The target is an anti-sigma factor antagonist from Nocardiopsaceae: MTSDISIRRENGVAVVTPVGEMDAVTSPALAEALDEVLSEGPEGVVVAFDKVGFCDSRCIGVLVAAFRQARDLGVGLVIAEPQQQVNRLFVIAGIDQVIPIMESVGKAVSSFAEAG

The starting antibody Fv, numbered sequentially along each chain, is: VH: EVQLVESGGGLVQPGGSLRLSCAASGFTVSKNIMNWVRQAPGKGLEWVGEIQQVLDFLTTHYAESVKGRFTISRDDSKNSLYLQMNSLKTEDTAVYYCARRVTRLEGLRPVDLGFDPWGQGTTVTVSS VL: DIVMTQTPLSLSVTPGQPASISCKSSQSGDEKNLILQLNWVLQKPGQSPQRLIYEASKRLSGVPDRFSGSGSGTDFTLKISRVEAEDVGVYYCMQQGSTSTFGQGTKLEIK

Co-folded model of the target and the binder:
């Protein structure tokens, strides 16, 4: 599967949008995209999950690693708009207890911009 | 009241091993970022390493001076943190503290609030 | 690895006089991130270290208002407006990231 990860920047906030299924084959591209945006010193990182239909343990590992890297940089990282089936997995795995999950990319972006 | 109490320090010869313990009360070790910090006699504070579990992902980081020789672990049933020290050197002589790294979110951004609590320390002497 | 450099390494201060301690990080880059990671710690004689300042300038609960922190870029300062006898000890700056790095310490003594 080709993993085109779109990245846009809005008011210093990086919005990273993976598409499709995130597994052992596709998750490395997400990790690279997150590393790239974090190295730029953003106001915040929003990982938009509205187009992700599947996220396995490798995908979860990428999100956890990115969250720790962001913490180490003093940068906030959130997940936004996960589909129901993926959000259910996030709750079962406990992601929601660690990484903020936002209902809206727009609200996440403005929350970072206000703080900044 | 949150508290950390170290134990297990003592006299050991170079090349030897020693295991330090840190018992926590008032909070859960597995839900926090736990650290070891040492202080050689007459010297400043030196960070040794940290352990953090995020979900099922356990991460440790170590200072270069101890990497490969020291291992941080925990026992959740005893709410305790451990430091296994192998291949000890005279320069490892120090008071060893365990400490909790405190973080919070200000809005959506993580902020470090330093270490709190600190234990009272346990003394390790590495000498022939 | 990041190096935190403190100056001076020792201060002798008359009670009631101000004190100033400088801390410089070897890390260059985003000034905003360093401010979020910068803490000041005091170790009083015979005691475990205790927190004073987080986020470069914010006092922790219970810390007297005579302590203040400031800084930008890689340069940070701790000031005590009027030193009291209870302030003796060793002051450390510390940067927290994937590792935690302490400065060498500044010993404050009463003259």
């Amino acid at each position: 599967m080709t993993s085109d990860i779109s990245i846009r920047r809005e008011n210093g906030v990086a919005v990273v949008t993976p598409v499709g299924e995130m597994d052992a084959v596709t998750s490395p591209a997400l990790a690279e995209a997150l590393d790239e945006v974090l190295s730029e010193g953003p106001e915040g990182v929003v990982v938009a999950f509205d187009k992700v239909g599947f996220c396995d343990s490798r995908c979860i590992g990428v999100l956890v690693a990115a969250f720790r890297q962001a913490r180490d940089l003093g940068v906030g990282l959130v997940i936004a708009e996960p589909q129901q089936q993926v959000n259910r997995l996030f709750v079962i795995a406990g992601i929601d207890q660690v990484i903020p999950i936002m209902e809206s990319v727009g609200k996440a972006v403005s929350s970072f911009a206000e703080a900044g | 009241e949150v508290q950390l109490v170290e134990s297990g320090g003592g006299l050991v010869q170079p090349g030897g091993s020693l295991r330090l313990s840190c018992a926590a009360s008032g909070f859960t070790v597995s839900k926090n970022i736990m650290n070891w910090v040492r202080q050689a006699p007459g010297k400043g504070l030196e960070w040794v390493g940290e352990i953090q579990q995020v979900l099922d992902f356990l991460t440790t980081h170590y200072a270069e001076s101890v990497k490969g020789r020291f291992t941080i672990s925990r026992d959740d049933s005893k709410n305790s943190l451990y430091l296994q020290m192998n291949s000890l050197k005279t320069e490892d002589t120090a008071v060893y503290y365990c400490a909790r790294r405190v973080t919070r979110l200000e809005g959506l951004r993580p902020v470090d609030l330093g270490f709190d609590p600190w234990g009272q320390g346990t003394t390790v002497t590495v000498s022939s | 690895d990041i190096v935190m450099t403190q100056t001076p390494l020792s201060l002798s201060v008359t009670p009631g006089q101000p004190a100033s301690i400088s801390c410089k990080s070897s890390q260059s880059g985003d000034e905003k991130n360093l401010i979020l990671q910068l803490n000041w710690v005091l170790q009083k004689p015979g005691q475990s270290p205790q927190r004073l300042i987080y986020e470069a300038s914010k006092r922790l609960s219970g810390v007297p208002d005579r302590f203040s922190g400031s800084g930008s870029g890689t340069d940070f300062t701790l000031k005590i407006s009027r030193v009291e006898a209870e302030d003796v000890g060793v002051y450390y700056c510390m940067q927290q990231g994937s590792t935690s790095t302490f400065g060498q310490g500044t010993k404050l003594e009463i003259k």

Every structure and binding outcome here comes from prediction, and none has been measured.

Is there any binding penalty for changing K to N at light-chain position 32, where the lysine forms a salt bridge with target E43? None is predicted, and no bonus either, so the starting design remains our template, the best design so far. The asparagine makes no lasting contact, which suggests that this salt bridge contributes little here.

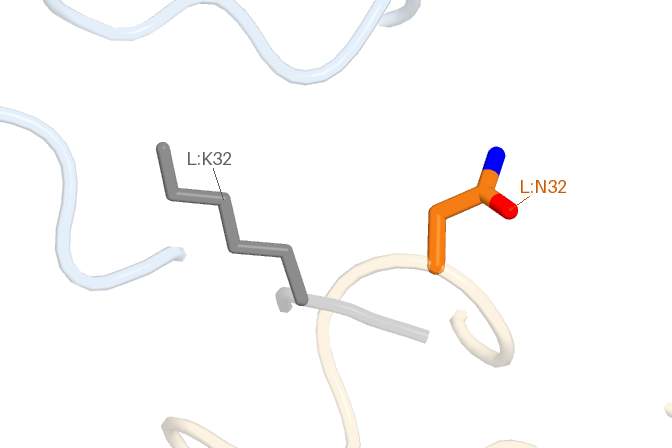
K to N at light-chain position 32, with the old binder laid onto the new pose, the old side chain gray, the new one orange, and no target residue (blue in other close-ups) near enough to draw. Each close-up shows one of several predicted models, with close polar atoms joined by dashes; a bond that most other predictions lack is treated as absent in the text.

Heavy-chain L55 rests against target G94, I95 and V98. Is the interaction likely to be reinforced by L to H at position 55? No, it is predicted to be severely undermined, and we keep leucine. The histidine cannot be placed with confidence, so we can only infer that a polar ring suits this hydrophobic patch poorly.

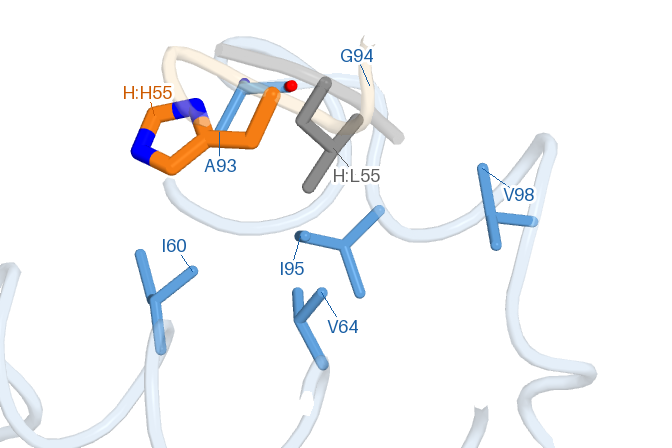
L to H at heavy-chain position 55, with target I60, V64, A93, G94, I95 and V98.

Does K to L at light-chain position 32, replacing the partner of target E43 with a hydrophobic residue, sacrifice binding strength? No, predicted strength is preserved, and the template stays. The leucine only grazes target L73, so again the salt bridge appears dispensable.

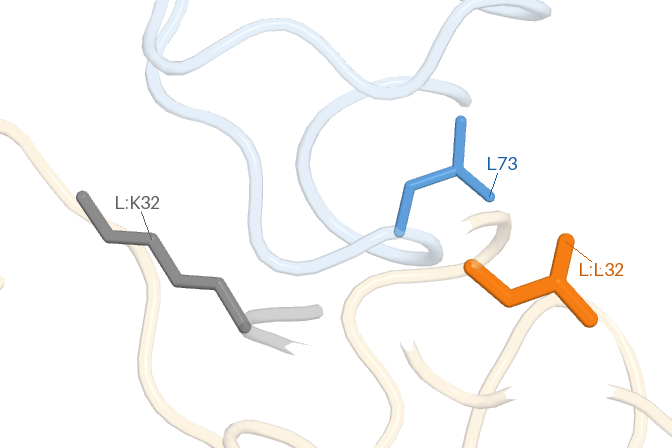
K to L at light-chain position 32 near target L73, with the old binder laid onto the new pose.

Heavy-chain L105 just brushes target P100. Should a candidate with L to I at position 105 bind worse than the template? Yes, it is predicted to, so leucine stays. The isoleucine has no stable contact, while heavy-chain R109 gains one with target V75. These small shifts do not explain the loss, though branching nearer the backbone might alter the loop's shape.

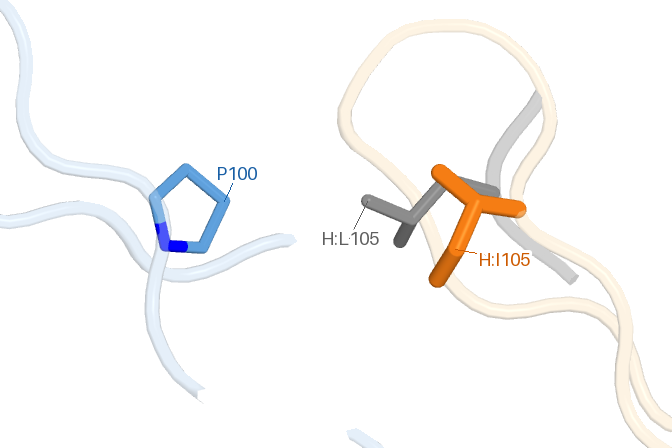
L to I at heavy-chain position 105, beside target P100.

Any penalty from D to P at light-chain position 30, where the aspartate hardly reaches target G41? None; the prediction is a bonus, and this candidate becomes the template. The proline lies against target E40 and G41, although heavy-chain L108 loses contact with target S111. Proline restricts the backbone, so it may hold the first light-chain loop in a shape that fits this edge of the site.

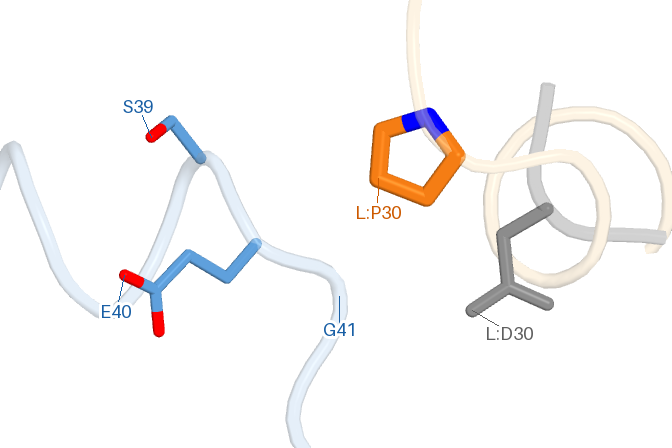
D to P at light-chain position 30, with target S39, E40 and G41.

Light-chain P30 now touches target E40 and G41, and light-chain K32 hydrogen-bonds to the target's G41 backbone while pairing with its E43. Would P to N at position 30 together with K to Q at position 32 reinforce the interaction? No, the modelled interaction is undermined, and neither change is kept. The asparagine only skims target S39, E40 and G41, the glutamine finds no steady partner, and light-chain N33 loses a hydrogen bond to the backbone of target L73. The loop seems to loosen, but we cannot blame either change alone.

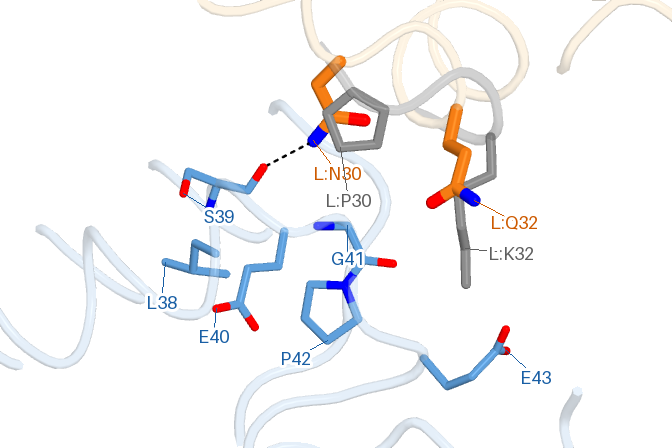
P to N at light-chain position 30 and K to Q at position 32, with target L38 through E43.

Does R to Q at heavy-chain position 101, where the arginine forms a salt bridge with target D72, sacrifice strength? Yes, computed strength falls, so arginine stays. The glutamine makes only glancing contact with target R71, and heavy-chain L108 comes away from target P100. The likely cost is the charge pair, which a neutral amide cannot supply.

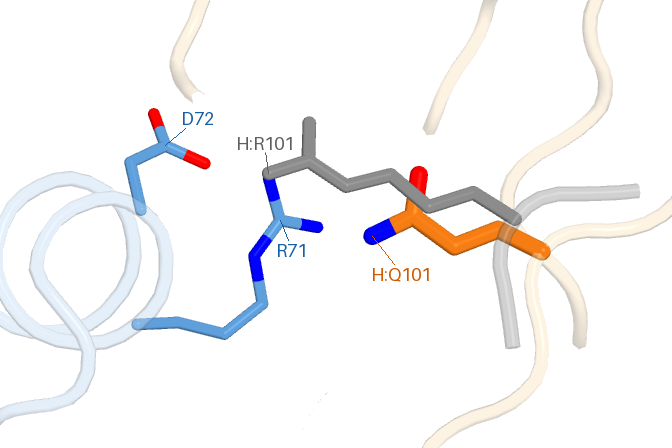
R to Q at heavy-chain position 101, with target R71 and D72.

Heavy-chain I33 grazes target R71, while heavy-chain T59 leans on target R68 and hydrogen-bonds to it. Should we expect worse binding from I to Y at position 33 plus T to L at position 59? Yes, the prediction is far worse, and the template stands. The tyrosine meets target R71, the leucine meets target R68, and contacts appear elsewhere, including a hydrogen bond from heavy-chain H61 to that R68. Yet the threonine's hydrogen bond is gone, as are the bridge from heavy-chain R101 to target D72 and contacts with target P100 and E40. Together, the bulkier residues may shift the binder out of a better fit.

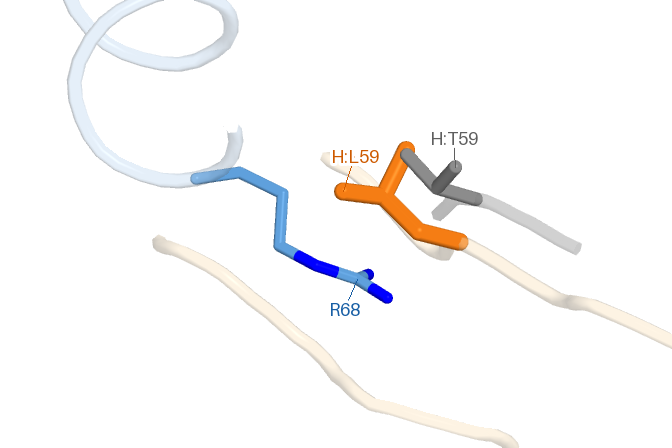
T to L at heavy-chain position 59, beside target R68.

Light-chain Q96 is only just in touch with target D72. Is there a penalty for Q to V at position 96? None; it brings a predicted bonus and gives us a new template. The valine touches target D72 just as lightly, while heavy-chain V54 gains contact with target F67. The local contacts do not explain the gain, which may be indirect.

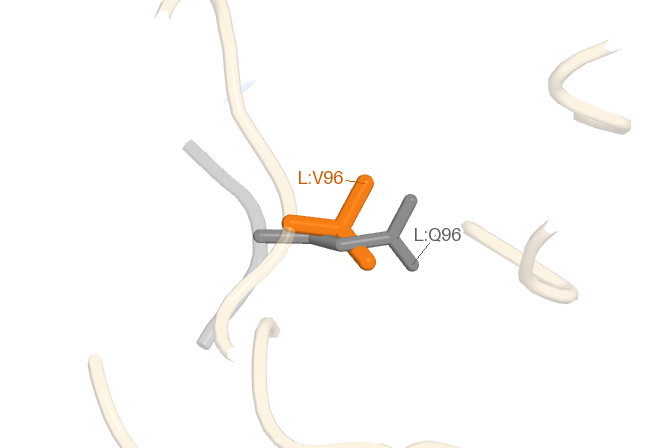
Q to V at light-chain position 96, with no target residue close enough to draw.

Is T to Y at heavy-chain position 59, where the threonine touches and hydrogen-bonds to target R68, likely to reinforce the interaction? No, the prediction leaves it about as it is, and we retain threonine. The tyrosine lies against target V64 and R68 without that bond, but the same arginine gains a salt bridge to heavy-chain E50 and a hydrogen bond to heavy-chain Q52. Meanwhile, heavy-chain D112 nears the similarly charged target D72, and some packing is lost elsewhere. Gains and losses plausibly cancel.

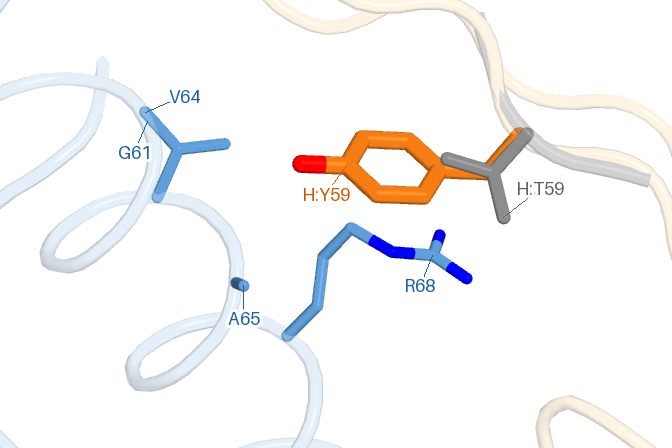
T to Y at heavy-chain position 59, with target G61, V64, A65 and R68.

Light-chain S98 hydrogen-bonds through its backbone to target D72. Does S to A at position 98 give up any strength? No, modelled strength is preserved, and the template keeps serine. Alanine makes the same backbone bond, which probably explains why the hydroxyl is not missed.

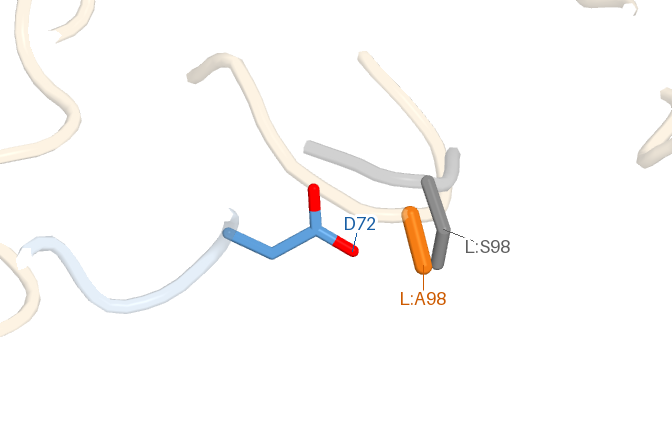
S to A at light-chain position 98, beside target D72.

Now take P to N at light-chain position 30, which contacts target E40 and G41, with S to K at light-chain position 98, whose backbone bonds to target D72. Should this candidate bind worse? No, it is expected to bind about the same, and the template is unchanged. The asparagine hydrogen-bonds to the backbone of target E40, and the lysine preserves the backbone bond to target D72. The new bond may make up for the proline's packing, though the paired changes leave that uncertain.

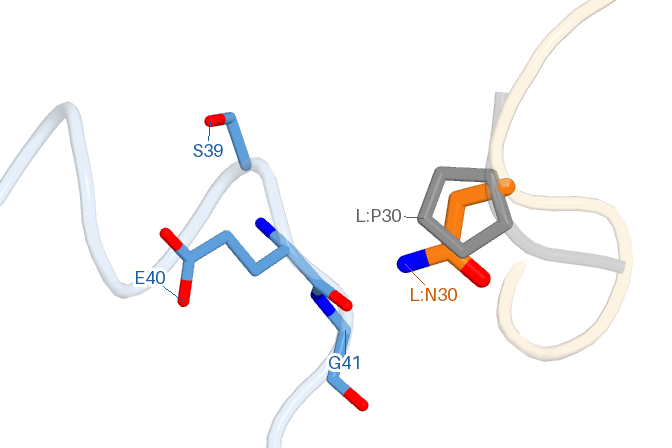
P to N at light-chain position 30, with target S39, E40 and G41.

Any penalty from P to Y at heavy-chain position 110, where the proline sits against target R71, G74 and V75? The prediction shows neither penalty nor bonus, so proline stays. The tyrosine rests on target F67 and R71, apparently trading one contact surface for another of similar value.

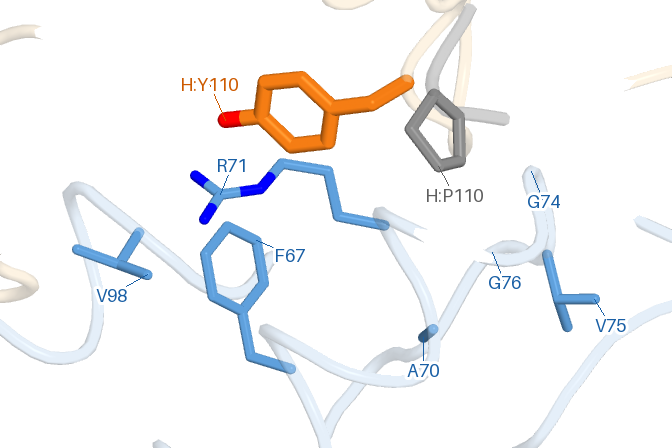
P to Y at heavy-chain position 110, with target residues including F67, R71, G74 and V75.

Heavy-chain Q52 touches target R68 and hydrogen-bonds to target R71, while light-chain L36 rests on target G74. Is the interaction likely to be reinforced by Q to E at heavy-chain position 52 with L to R at light-chain position 36? Yes, it is predicted to be, and both changes enter the template. The glutamate forms salt bridges with both target arginines, and the new arginine stays against target G74 while hydrogen-bonding to its backbone. Heavy-chain E50 also gains a bridge to target R68, and light-chain S98 a hydrogen bond to target D72, although heavy-chain T59 loses its hydrogen bond and heavy-chain V54 leaves target F67. Better charge matching is a plausible reason, but neither change is tested alone.

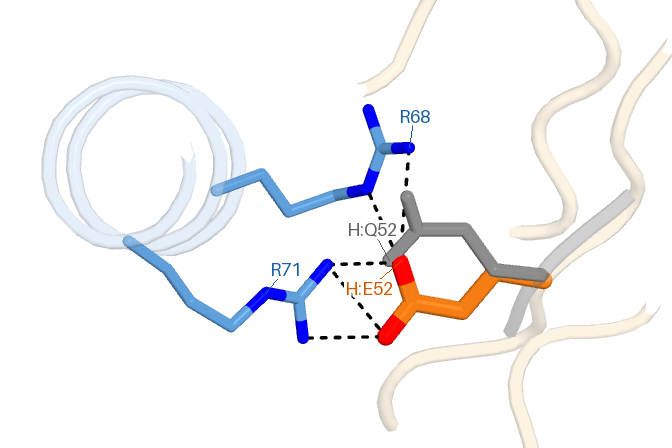
Q to E at heavy-chain position 52, with target R68 and R71.

Heavy-chain V54 nestles against target V64, R68 and V98, and heavy-chain R101 pairs with target D72 despite lying near the positive target R71. Does V to Q at position 54 with R to K at position 101 sacrifice strength? Yes, a great deal of predicted strength, and neither change is carried forward. The glutamine merely brushes target V98, while the lysine loses the salt bridge and remains close to target R71. Poorer hydrophobic packing and uncompensated repulsion could both contribute, and we cannot separate them.

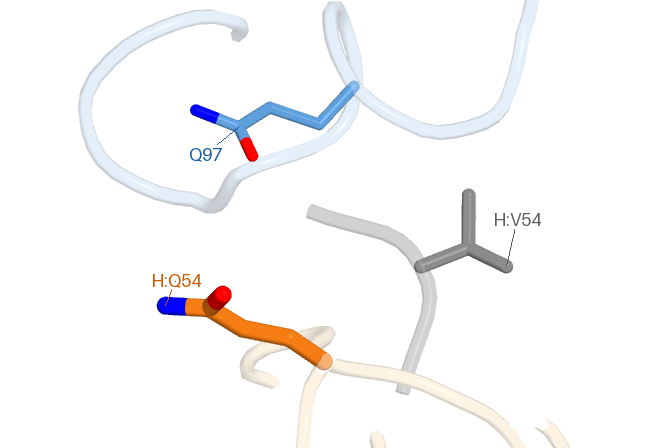
V to Q at heavy-chain position 54 near target Q97, with the old binder laid onto the new pose.

The best design overall carries Q to E at heavy-chain position 52 and, in the light chain, D to P at position 30, L to R at position 36 and Q to V at position 96. It is predicted to bind far better than the starting design, with a confidently modelled interface.

Its sequence is: VH: EVQLVESGGGLVQPGGSLRLSCAASGFTVSKNIMNWVRQAPGKGLEWVGEIEQVLDFLTTHYAESVKGRFTISRDDSKNSLYLQMNSLKTEDTAVYYCARRVTRLEGLRPVDLGFDPWGQGTTVTVSS VL: DIVMTQTPLSLSVTPGQPASISCKSSQSGPEKNLIRQLNWVLQKPGQSPQRLIYEASKRLSGVPDRFSGSGSGTDFTLKISRVEAEDVGVYYCMQVGSTSTFGQGTKLEIK

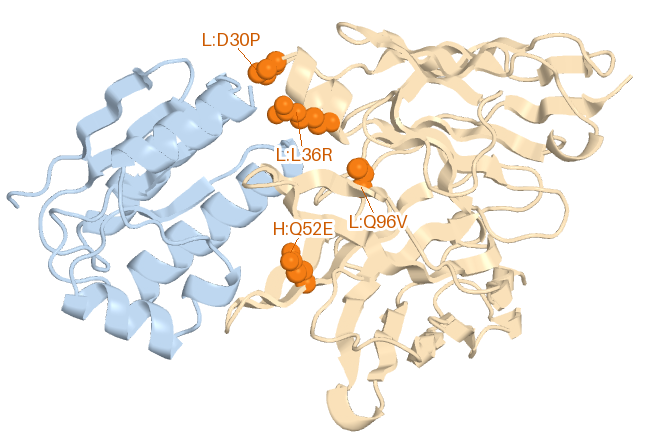
The whole final complex, with the target pale blue, the binder pale orange and the side chains that differ from the start as orange spheres.

So what does this target want from a binder? The predictions favor hydrophobic side chains against the target surface formed by I60, V64, I95 and V98, supplied here by heavy-chain V54, L55 and F57. Of these, L55 has the most direct support. Heavy-chain L108, never varied, covers a second patch at target V78, P100, M102 and F112. They also favor matched charges: glutamates at heavy-chain positions 50 and 52 by target R68 and R71, and arginine at heavy-chain position 101 to reach target D72.

In the light chain, the favored design has proline at position 30 beside target G41, arginine at position 36 bonding to the backbone of target G74, and valine at position 96 for reasons the contacts leave unclear. There appears to be latitude at light-chain positions 32 and 98, and tyrosine is tolerated at heavy-chain positions 59 and 110, at least in the templates tried.

In the heavy chain, the predictions argue against histidine at position 55, glutamine at 101 and isoleucine at 105, and against pairing Y33 with L59 or Q54 with K101. In the light chain, they argue against N30 together with Q32. Added contacts alone do not ensure better predicted binding, particularly when an existing charge pair such as the one with target D72 is lost along the way.